Engineer: An aspartate sits among the leucines of a helix on our target, an ArsR/SmtB family metalloregulator from Spirosoma. The binder is a nanobody, and both chains are numbered sequentially.

Target sequence: MPNLSIDRAADVLKAVAHPSRIRIVLALTQQASINVSSLQQQLQLEQSLLSQHLTKLKDKKILISQRQGSEIYYSLADPTVVDVLQLMLILTESKRKHRV

Starting nanobody: QVQLQESGGGLVQAGGSLRLSCKASGIIISSLPMTWYRQAPGKERELVALIATHGLTYTVDSVKGRFTISRDNVQNTVYLEMNNLKPEDTAVYYCNAENTLGQTGYWGQGTQVTVSS

This is the structural model for those sequences.
């Protein structure tokens, strides 16, 4: 039987409700996993700020991390959030062009 | 070099069906959202359908139940199945590969669909 969790949905939405965190999630659509230095360079975020965003996404189980040598790699724990974000972005852009 | 090539357009009678294809080269579409837009004469380009990276689809209300977007990752091709076509569906249909990281997206050249009454 389907098992709905409104609390989980709210946690996910709050965790991605930030431009930098949306960009992090979308970057992981293009690569299966990314180390912190590569992500910092792609997004041009200050390292301490990037670390705070990654921690927030990991704490809500949107990302997972794995240490490989001296580096930590992040990947998506649940790819469903990507599709929701893509839908929102495309519809938002379409409404701007569709508006009269 | 990235290219999106639309095909499958043409002239069809009202109530008929067409299947549009968008073959991509130079990019792998399995990691991108893909969209169909259309532009009728004298009108602005409008969204028709989208398919997100992991399979979520959306179609606009005016074509819901009649149009279906799908993707074949092996063939690197996006489809738009159009059924029960109406004269108001007459337009140039464009395939688009959206890049959500702020990089330039890619557009096809379009394919004409003409629905006669």
């Amino acid at each position: 039987m389907p098992n709905l969790s409104i609390d989980r949905a709210a946690d996910v939405l709050k965790a991605v409700a930030h431009p930098s965190r949306i960009r992090i999630v979308l970057a992981l659509t293009q690569q299966a996993s990314i180390n912190v230095s590569s992500l910092q360079q792609q997004l041009q975020l200050e390292q301490s700020l990037l670390s705070q965003h990654l921690t927030k996404l990991k704490d809500k189980k949107i990302l997972i991390s794995q240490r490989q040598g001296s580096e930590i790699y992040y990947s998506l724990a649940d790819p469903t959030v990507v599709d929701v974000l893509q839908l929102m972005l495309i519809l938002t852009e379409s409404k701007r062009k569709h508006r009269v | 070099q990235v290219q999106l090539q639309e095909s499958g357009g043409g002239l069809v009678q009202a109530g008929g069906s067409l299947r549009l294809s968008c073959k991509a080269s130079g990019i792998i579409i399995s990691s991108l959202p893909m969209t169909w837009y259309r532009q009728a004469p004298g009108k602005e380009r409008e969204l028709v359908a989208l398919i997100a990276t992991h399979g979520l689809t959306y179609t606009v209300d005016s074509v819901k139940g009649r149009f279906t977007i799908s993707r074949d990752n092996v063939q690197n091709t996006v489809y738009l199945e159009m059924n029960n076509l109406k004269p108001e569906d007459t337009a140039v249909y464009y395939c688009n590969a959206e890049n959500t990281l702020g990089q330039t997206g890619y557009w096809g050249q379009g394919t004409q669909v003409t629905v006669s009454s």

How do they meet?

Analyst: All the structures and outcomes here are model predictions, untested by experiment. That aspartate, target D83, takes hydrogen bonds from the binder's CDR2 loop. Binder P33, L50 and Y58 cover a helical face bearing target Q86, L87, I90 and L91, while binder L101 in CDR3 reaches target L26, A27 and Q30.

Engineer: The first round tries T35Y+A52L+L101F, one substitution in each CDR. What happens?

Analyst: The predicted loss is large. The original residues lie against target I90, D83 and Q86, and the L26 patch, respectively, but the variant has no reliable placement at all. Enlarging all three may crowd the interface, though none can be singled out. We keep the starting sequence.

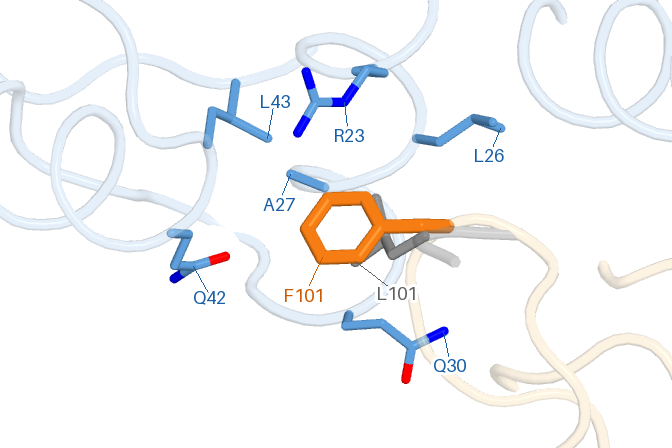
L101F near target L26, A27 and Q30, with the old side chain gray, the new one orange and target residues blue. Each close-up shows one of several predicted models, with close polar atoms joined by dashes; the text follows the consensus of the predictions, so the two can differ.

Engineer: What about P33V+G105D, in CDR1 and CDR3?

Analyst: Predicted binding is stronger, and this becomes the working design. Valine covers target Q86 and I90 just as proline does, and position 105 has no consistent partner before or after. Nearby, binder N99 gains contact with target Q30 and binder T100 with Q86. The loops may settle differently, but the credit belongs to the pair.

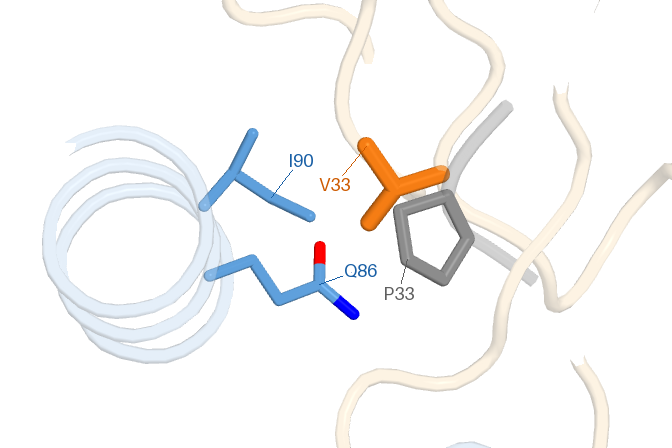
P33V beside target Q86 and I90.

Engineer: And G102Y, in CDR3?

Analyst: It is predicted to stabilize the complex, so it stays. Glycine has no lasting contact, whereas tyrosine is long enough to hydrogen-bond to target Q42. Binder D105 also forms a salt bridge with target K97, so the benefit may extend along the loop.

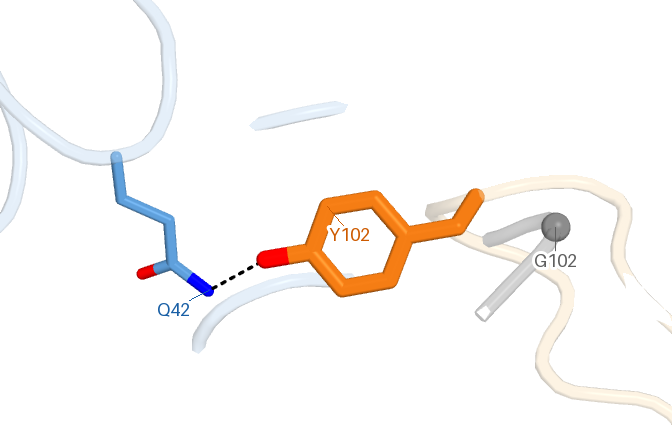
G102Y with target Q42.

Engineer: Next door, how does L101Y fare?

Analyst: It brings a predicted gain and joins the working design. Leucine rests on target R23, L26 and A27. Tyrosine lies over L26, A27 and Q30 and hydrogen-bonds to Q42. A ring tipped with a hydroxyl plausibly suits this nonpolar patch edged by glutamines.

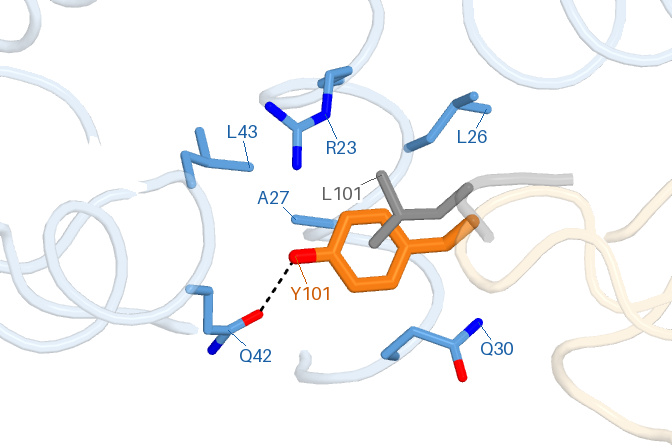
L101Y among target R23, L26, A27, Q30 and Q42.

Engineer: What does A52L+T53I+G55D do in CDR2?

Analyst: Predicted binding weakens, so we discard it. The leucine and isoleucine add packing, on target Q86 among others, but the backbone hydrogen bonds from binder residues 54 through 56 to target D83 disappear. Bulk at 52, or a new negative charge near D83, could be disturbing the turn.

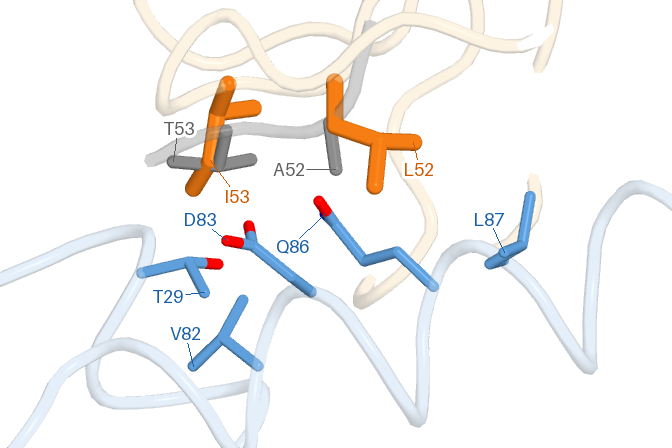
T53I and A52L near target T29, V82, D83 and Q86.

Engineer: Suppose we make Y101D in CDR3.

Analyst: That is predicted to destabilize the complex severely, and tyrosine stays. Aspartate keeps none of the ring's contacts, the binder shifts position, and binder T100 leaves target Q86 for Q30. A short, charged side chain seems a poor cover for target L26 and A27.

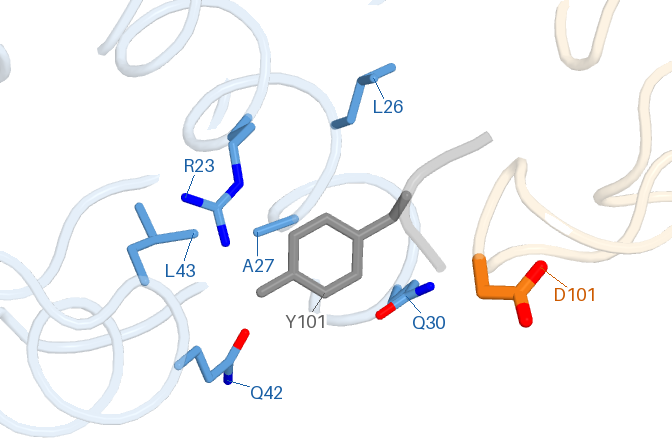
Y101D near target L26, A27, Q30 and Q42.

Engineer: How about two tyrosines in CDR2, T53Y+H54Y?

Analyst: The result is a predicted loss, and neither is kept. Binder Y53 reaches target T29 and V82, and Y54 retains histidine's packing on target P79 and V82. Backbone hydrogen bonds survive, while the side-chain bonds to target Q86 and D83 go. The turn may accommodate two big rings poorly.

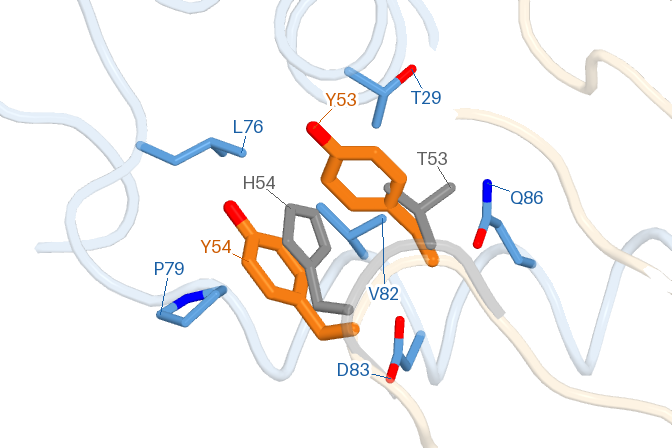
H54Y and T53Y near target T29, P79, V82, D83 and Q86.

Engineer: Next is L56V+Y101K, spanning CDR2 and CDR3.

Analyst: Predicted binding is much weaker, so the working design stands. Valine preserves leucine's contacts with target D83. Lysine still hydrogen-bonds to target Q42 and touches A27, but lets go of L26 and Q30. The missing ring is the likelier cause, although the substitutions come together.

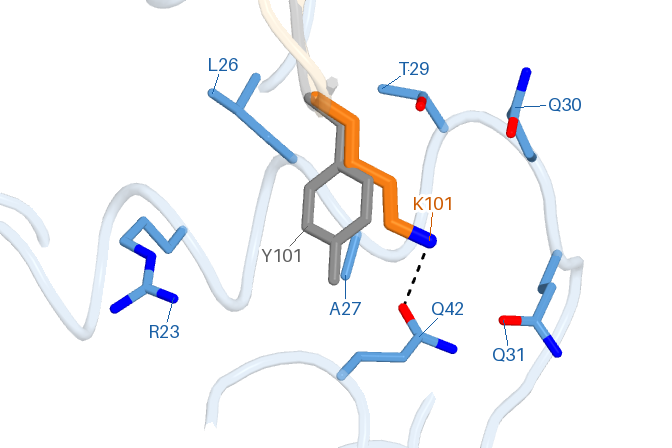
Y101K near target L26, A27, Q30 and Q42.

Engineer: And G55F+Y101N, in the same loops?

Analyst: We drop that pair after a large predicted loss. Phenylalanine keeps glycine's backbone bond to target D83 and adds contact with target T80. Asparagine touches target L26 and Q30 but loses A27 and the bond to Q42. It may simply be too short, though a share for G55F cannot be excluded.

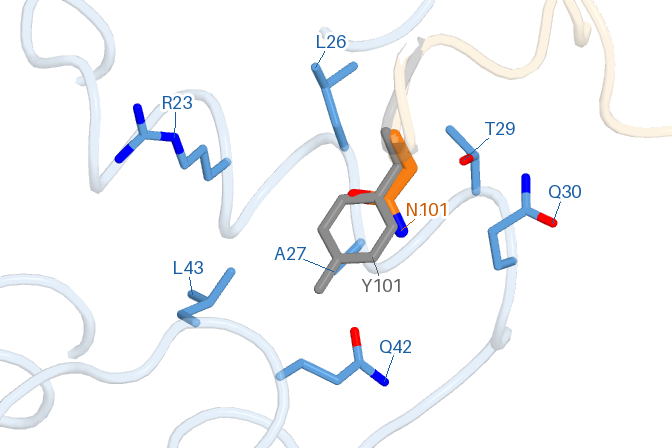
Y101N near target L26, A27, Q30 and Q42.

Engineer: What does T53I do alone?

Analyst: Predicted binding is essentially unchanged, and threonine remains. Isoleucine gives up the side-chain hydrogen bond to target Q86, keeps the backbone one, and packs against target T29, V82 and Q86. That looks like an even trade, and it points to A52L, G55D or the combination as the problem in round five.

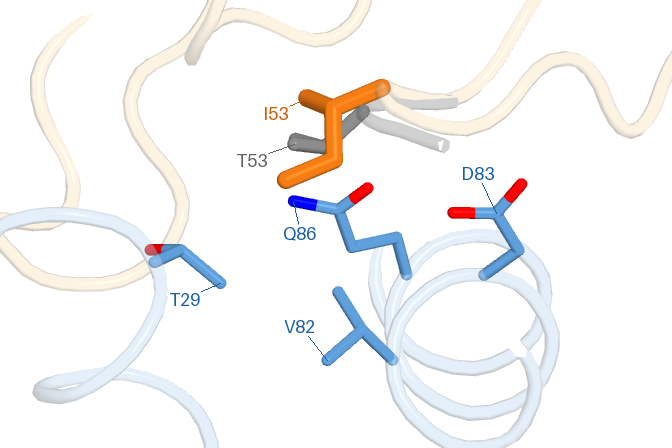
T53I among target T29, V82, D83 and Q86.

Engineer: Now S31I+H54G+E98L, across all three CDRs?

Analyst: Together they are predicted to stabilize the complex, and all enter the working design. Serine only grazes the target, whereas binder I31 leans on target Q30 and bonds to it through the backbone. G54 gives up histidine's side-chain contacts but retains the backbone bond to target D83. L98 keeps glutamate's contact with target I90 while removing a negative charge near target E93. Relieving that repulsion may help, but no contribution is isolated.

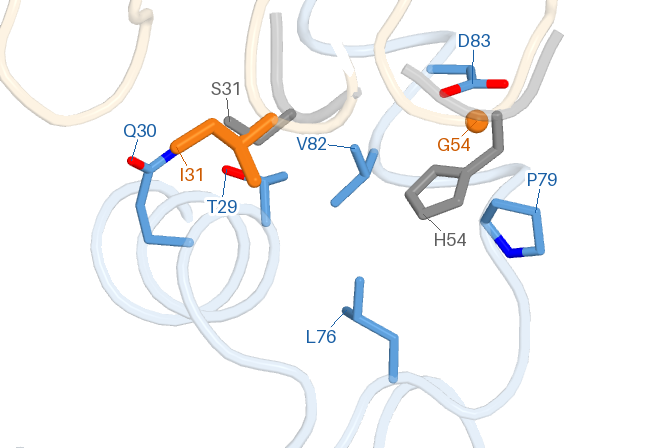
H54G and S31I near target T29, Q30, P79, V82 and D83.

Engineer: Does I31T in CDR1 change anything?

Analyst: There is no appreciable predicted change, so isoleucine stays. Threonine makes the same backbone bond and packing contact with target Q30. Either branched side chain apparently serves, polar or not.

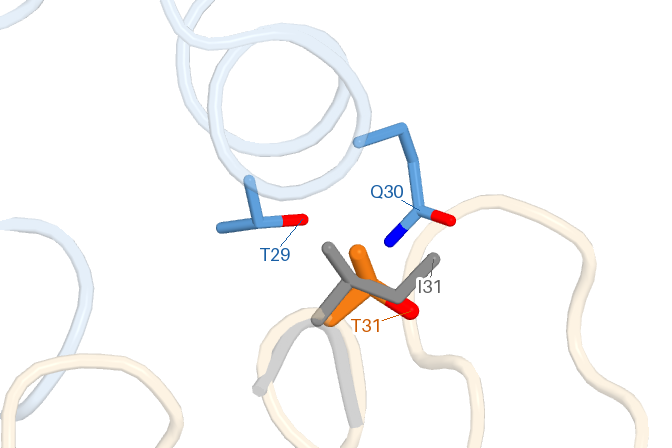
I31T beside target T29 and Q30.

Engineer: What comes of I31L+Y58W+Y101R, again one per CDR?

Analyst: They are predicted to destabilize the complex greatly and are set aside. Binder L31 keeps the backbone bond to target Q30 but loses the packing, and W58 covers target L87 and L91 as tyrosine does. R101 lies along target L26, A27 and Q30 without tyrosine's contact with L43 or bond to Q42. That fits a preference for tyrosine at 101, without excusing the other substitutions.

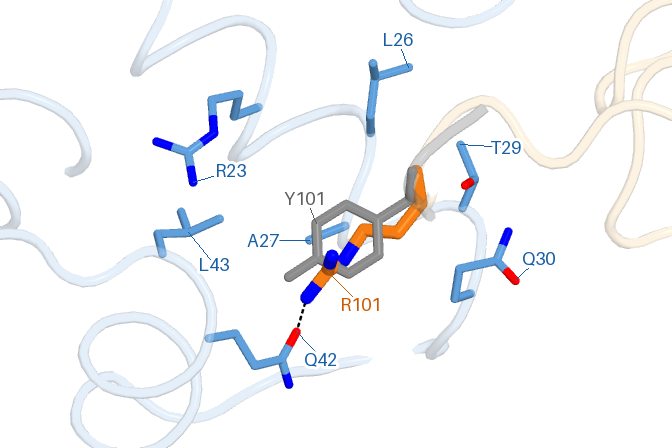
Y101R near target L26, A27, Q30, Q42 and L43.

Engineer: How does T100Y do in CDR3?

Analyst: Predicted binding is weaker, so we keep threonine. Tyrosine reaches target L26, L89 and I90 and hydrogen-bonds to E93 and the I90 backbone. However, it abandons threonine's packing and hydrogen bond with target Q86. That close fit may be worth more than the wider reach.

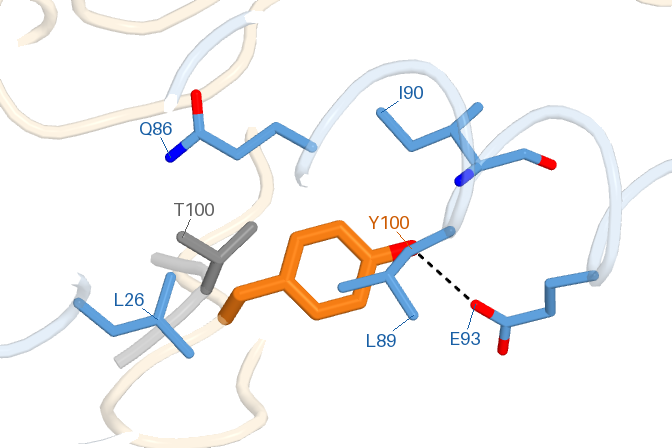
T100Y among target L26, Q86, L89, I90 and E93.

Engineer: And its neighbor, N99M?

Analyst: It gives a predicted loss and is not carried forward. Asparagine hydrogen-bonds to target Q30, while methionine merely brushes it. An amide is a natural partner for glutamine, and the largely nonpolar methionine probably cannot replace it.

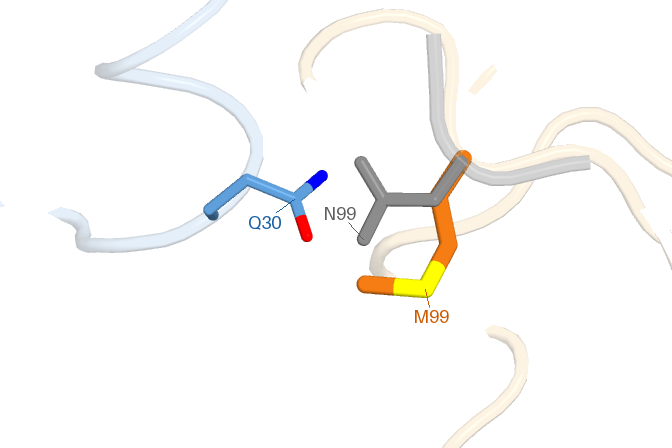
N99M beside target Q30.

Engineer: What about V33R+L56A, in CDR1 and CDR2?

Analyst: Predicted binding falls sharply, and both are rejected. Alanine retains leucine's contacts with target D83. Arginine gains a salt bridge to target E93 and a bond to the Q86 backbone, but gives up valine's packing on I90. Binder L98 also loses target I90, and binder Y58 loses L91. Disrupted nonpolar packing may outweigh the charge pair, with either substitution potentially contributing.

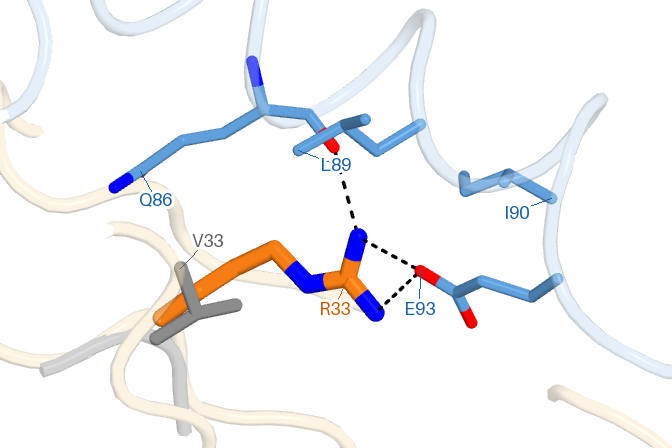
V33R near target Q86, L89, I90 and E93.

Engineer: Where does L50M in CDR2 leave us?

Analyst: About level in predicted binding, so leucine is retained. Methionine keeps target L87 but loses I90, as binder L98 also does. In the binder's framework, L47 picks up target I90 and Y37 engages target R96, which may compensate.

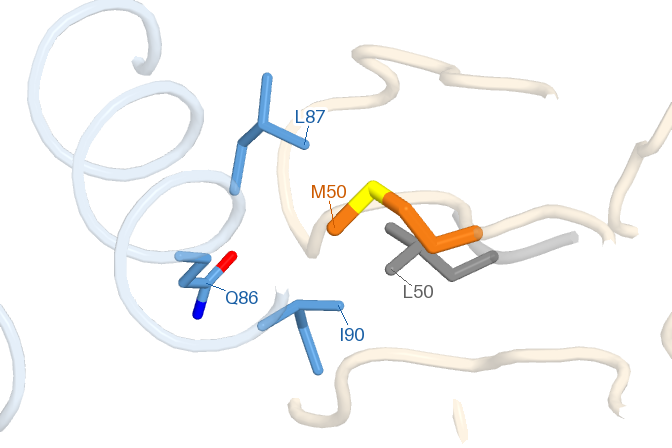
L50M near target Q86, L87 and I90.

Engineer: And L50Y at the same position?

Analyst: It is predicted to destabilize the complex, so leucine stays. Tyrosine still covers target L87 and I90 and adds a hydrogen bond to the L87 backbone, but binder Y58 loses target L91. The rigid ring may displace its neighbor in a way leucine and methionine do not.

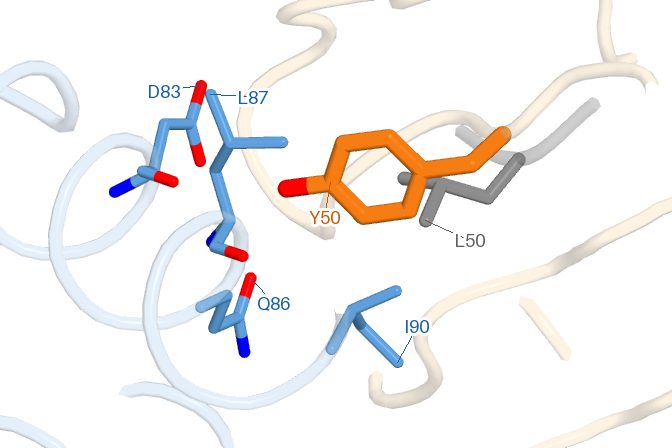
L50Y near target D83, Q86, L87 and I90.

Engineer: Which design is best overall?

Analyst: The working design from round eleven, carrying S31I+P33V+H54G+E98L+L101Y+G102Y+G105D. Its predicted binding is much stronger than the starting nanobody's, and its interface is modelled with confidence.

Final sequence: QVQLQESGGGLVQAGGSLRLSCKASGIIISILVMTWYRQAPGKERELVALIATGGLTYTVDSVKGRFTISRDNVQNTVYLEMNNLKPEDTAVYYCNALNTYYQTDYWGQGTQVTVSS

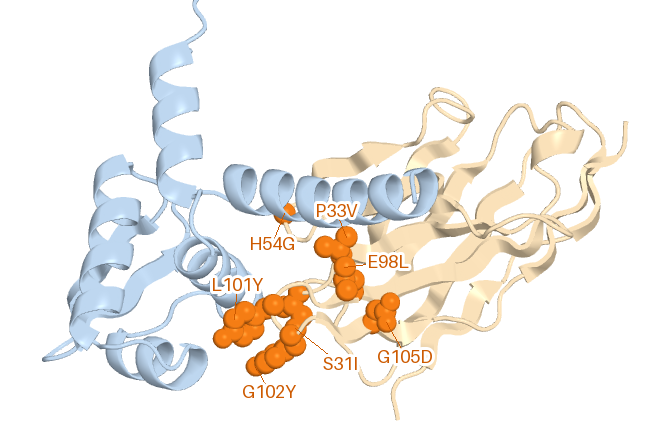
The whole final complex, with the target pale blue, the binder pale orange and side chains that differ from the start as orange spheres.

Engineer: So what does this target want from a binder?

Analyst: The predictions favor a CDR2 turn whose backbone, at binder positions 54 through 56, hydrogen-bonds to target D83. Small residues at 52, 54 and 55 suit it. Over target L87, I90 and L91, they favor nonpolar cover from binder V33, L50 and L98 plus the ring of Y58, with methionine tolerated at 50.

In CDR3, they favor tyrosine at 101, spanning target L26, A27, Q30 and L43 and bonding to Q42. Tyrosine also beats glycine at 102, although it has no steady contact in the final model. Compact polar residues fit beside it, with binder N99 pairing with target Q30 and binder T100 with Q86. Binder positions 31 and 53 accept either threonine or isoleucine.

They argue against aspartate at 101, methionine at 99 and tyrosine at 50 or 100. Less certainly, since these appear only in combinations, they discourage lysine, arginine or asparagine at 101, arginine at 33, and added bulk or negative charge in the CDR2 turn. New contacts tend not to pay when they displace those already holding the helices.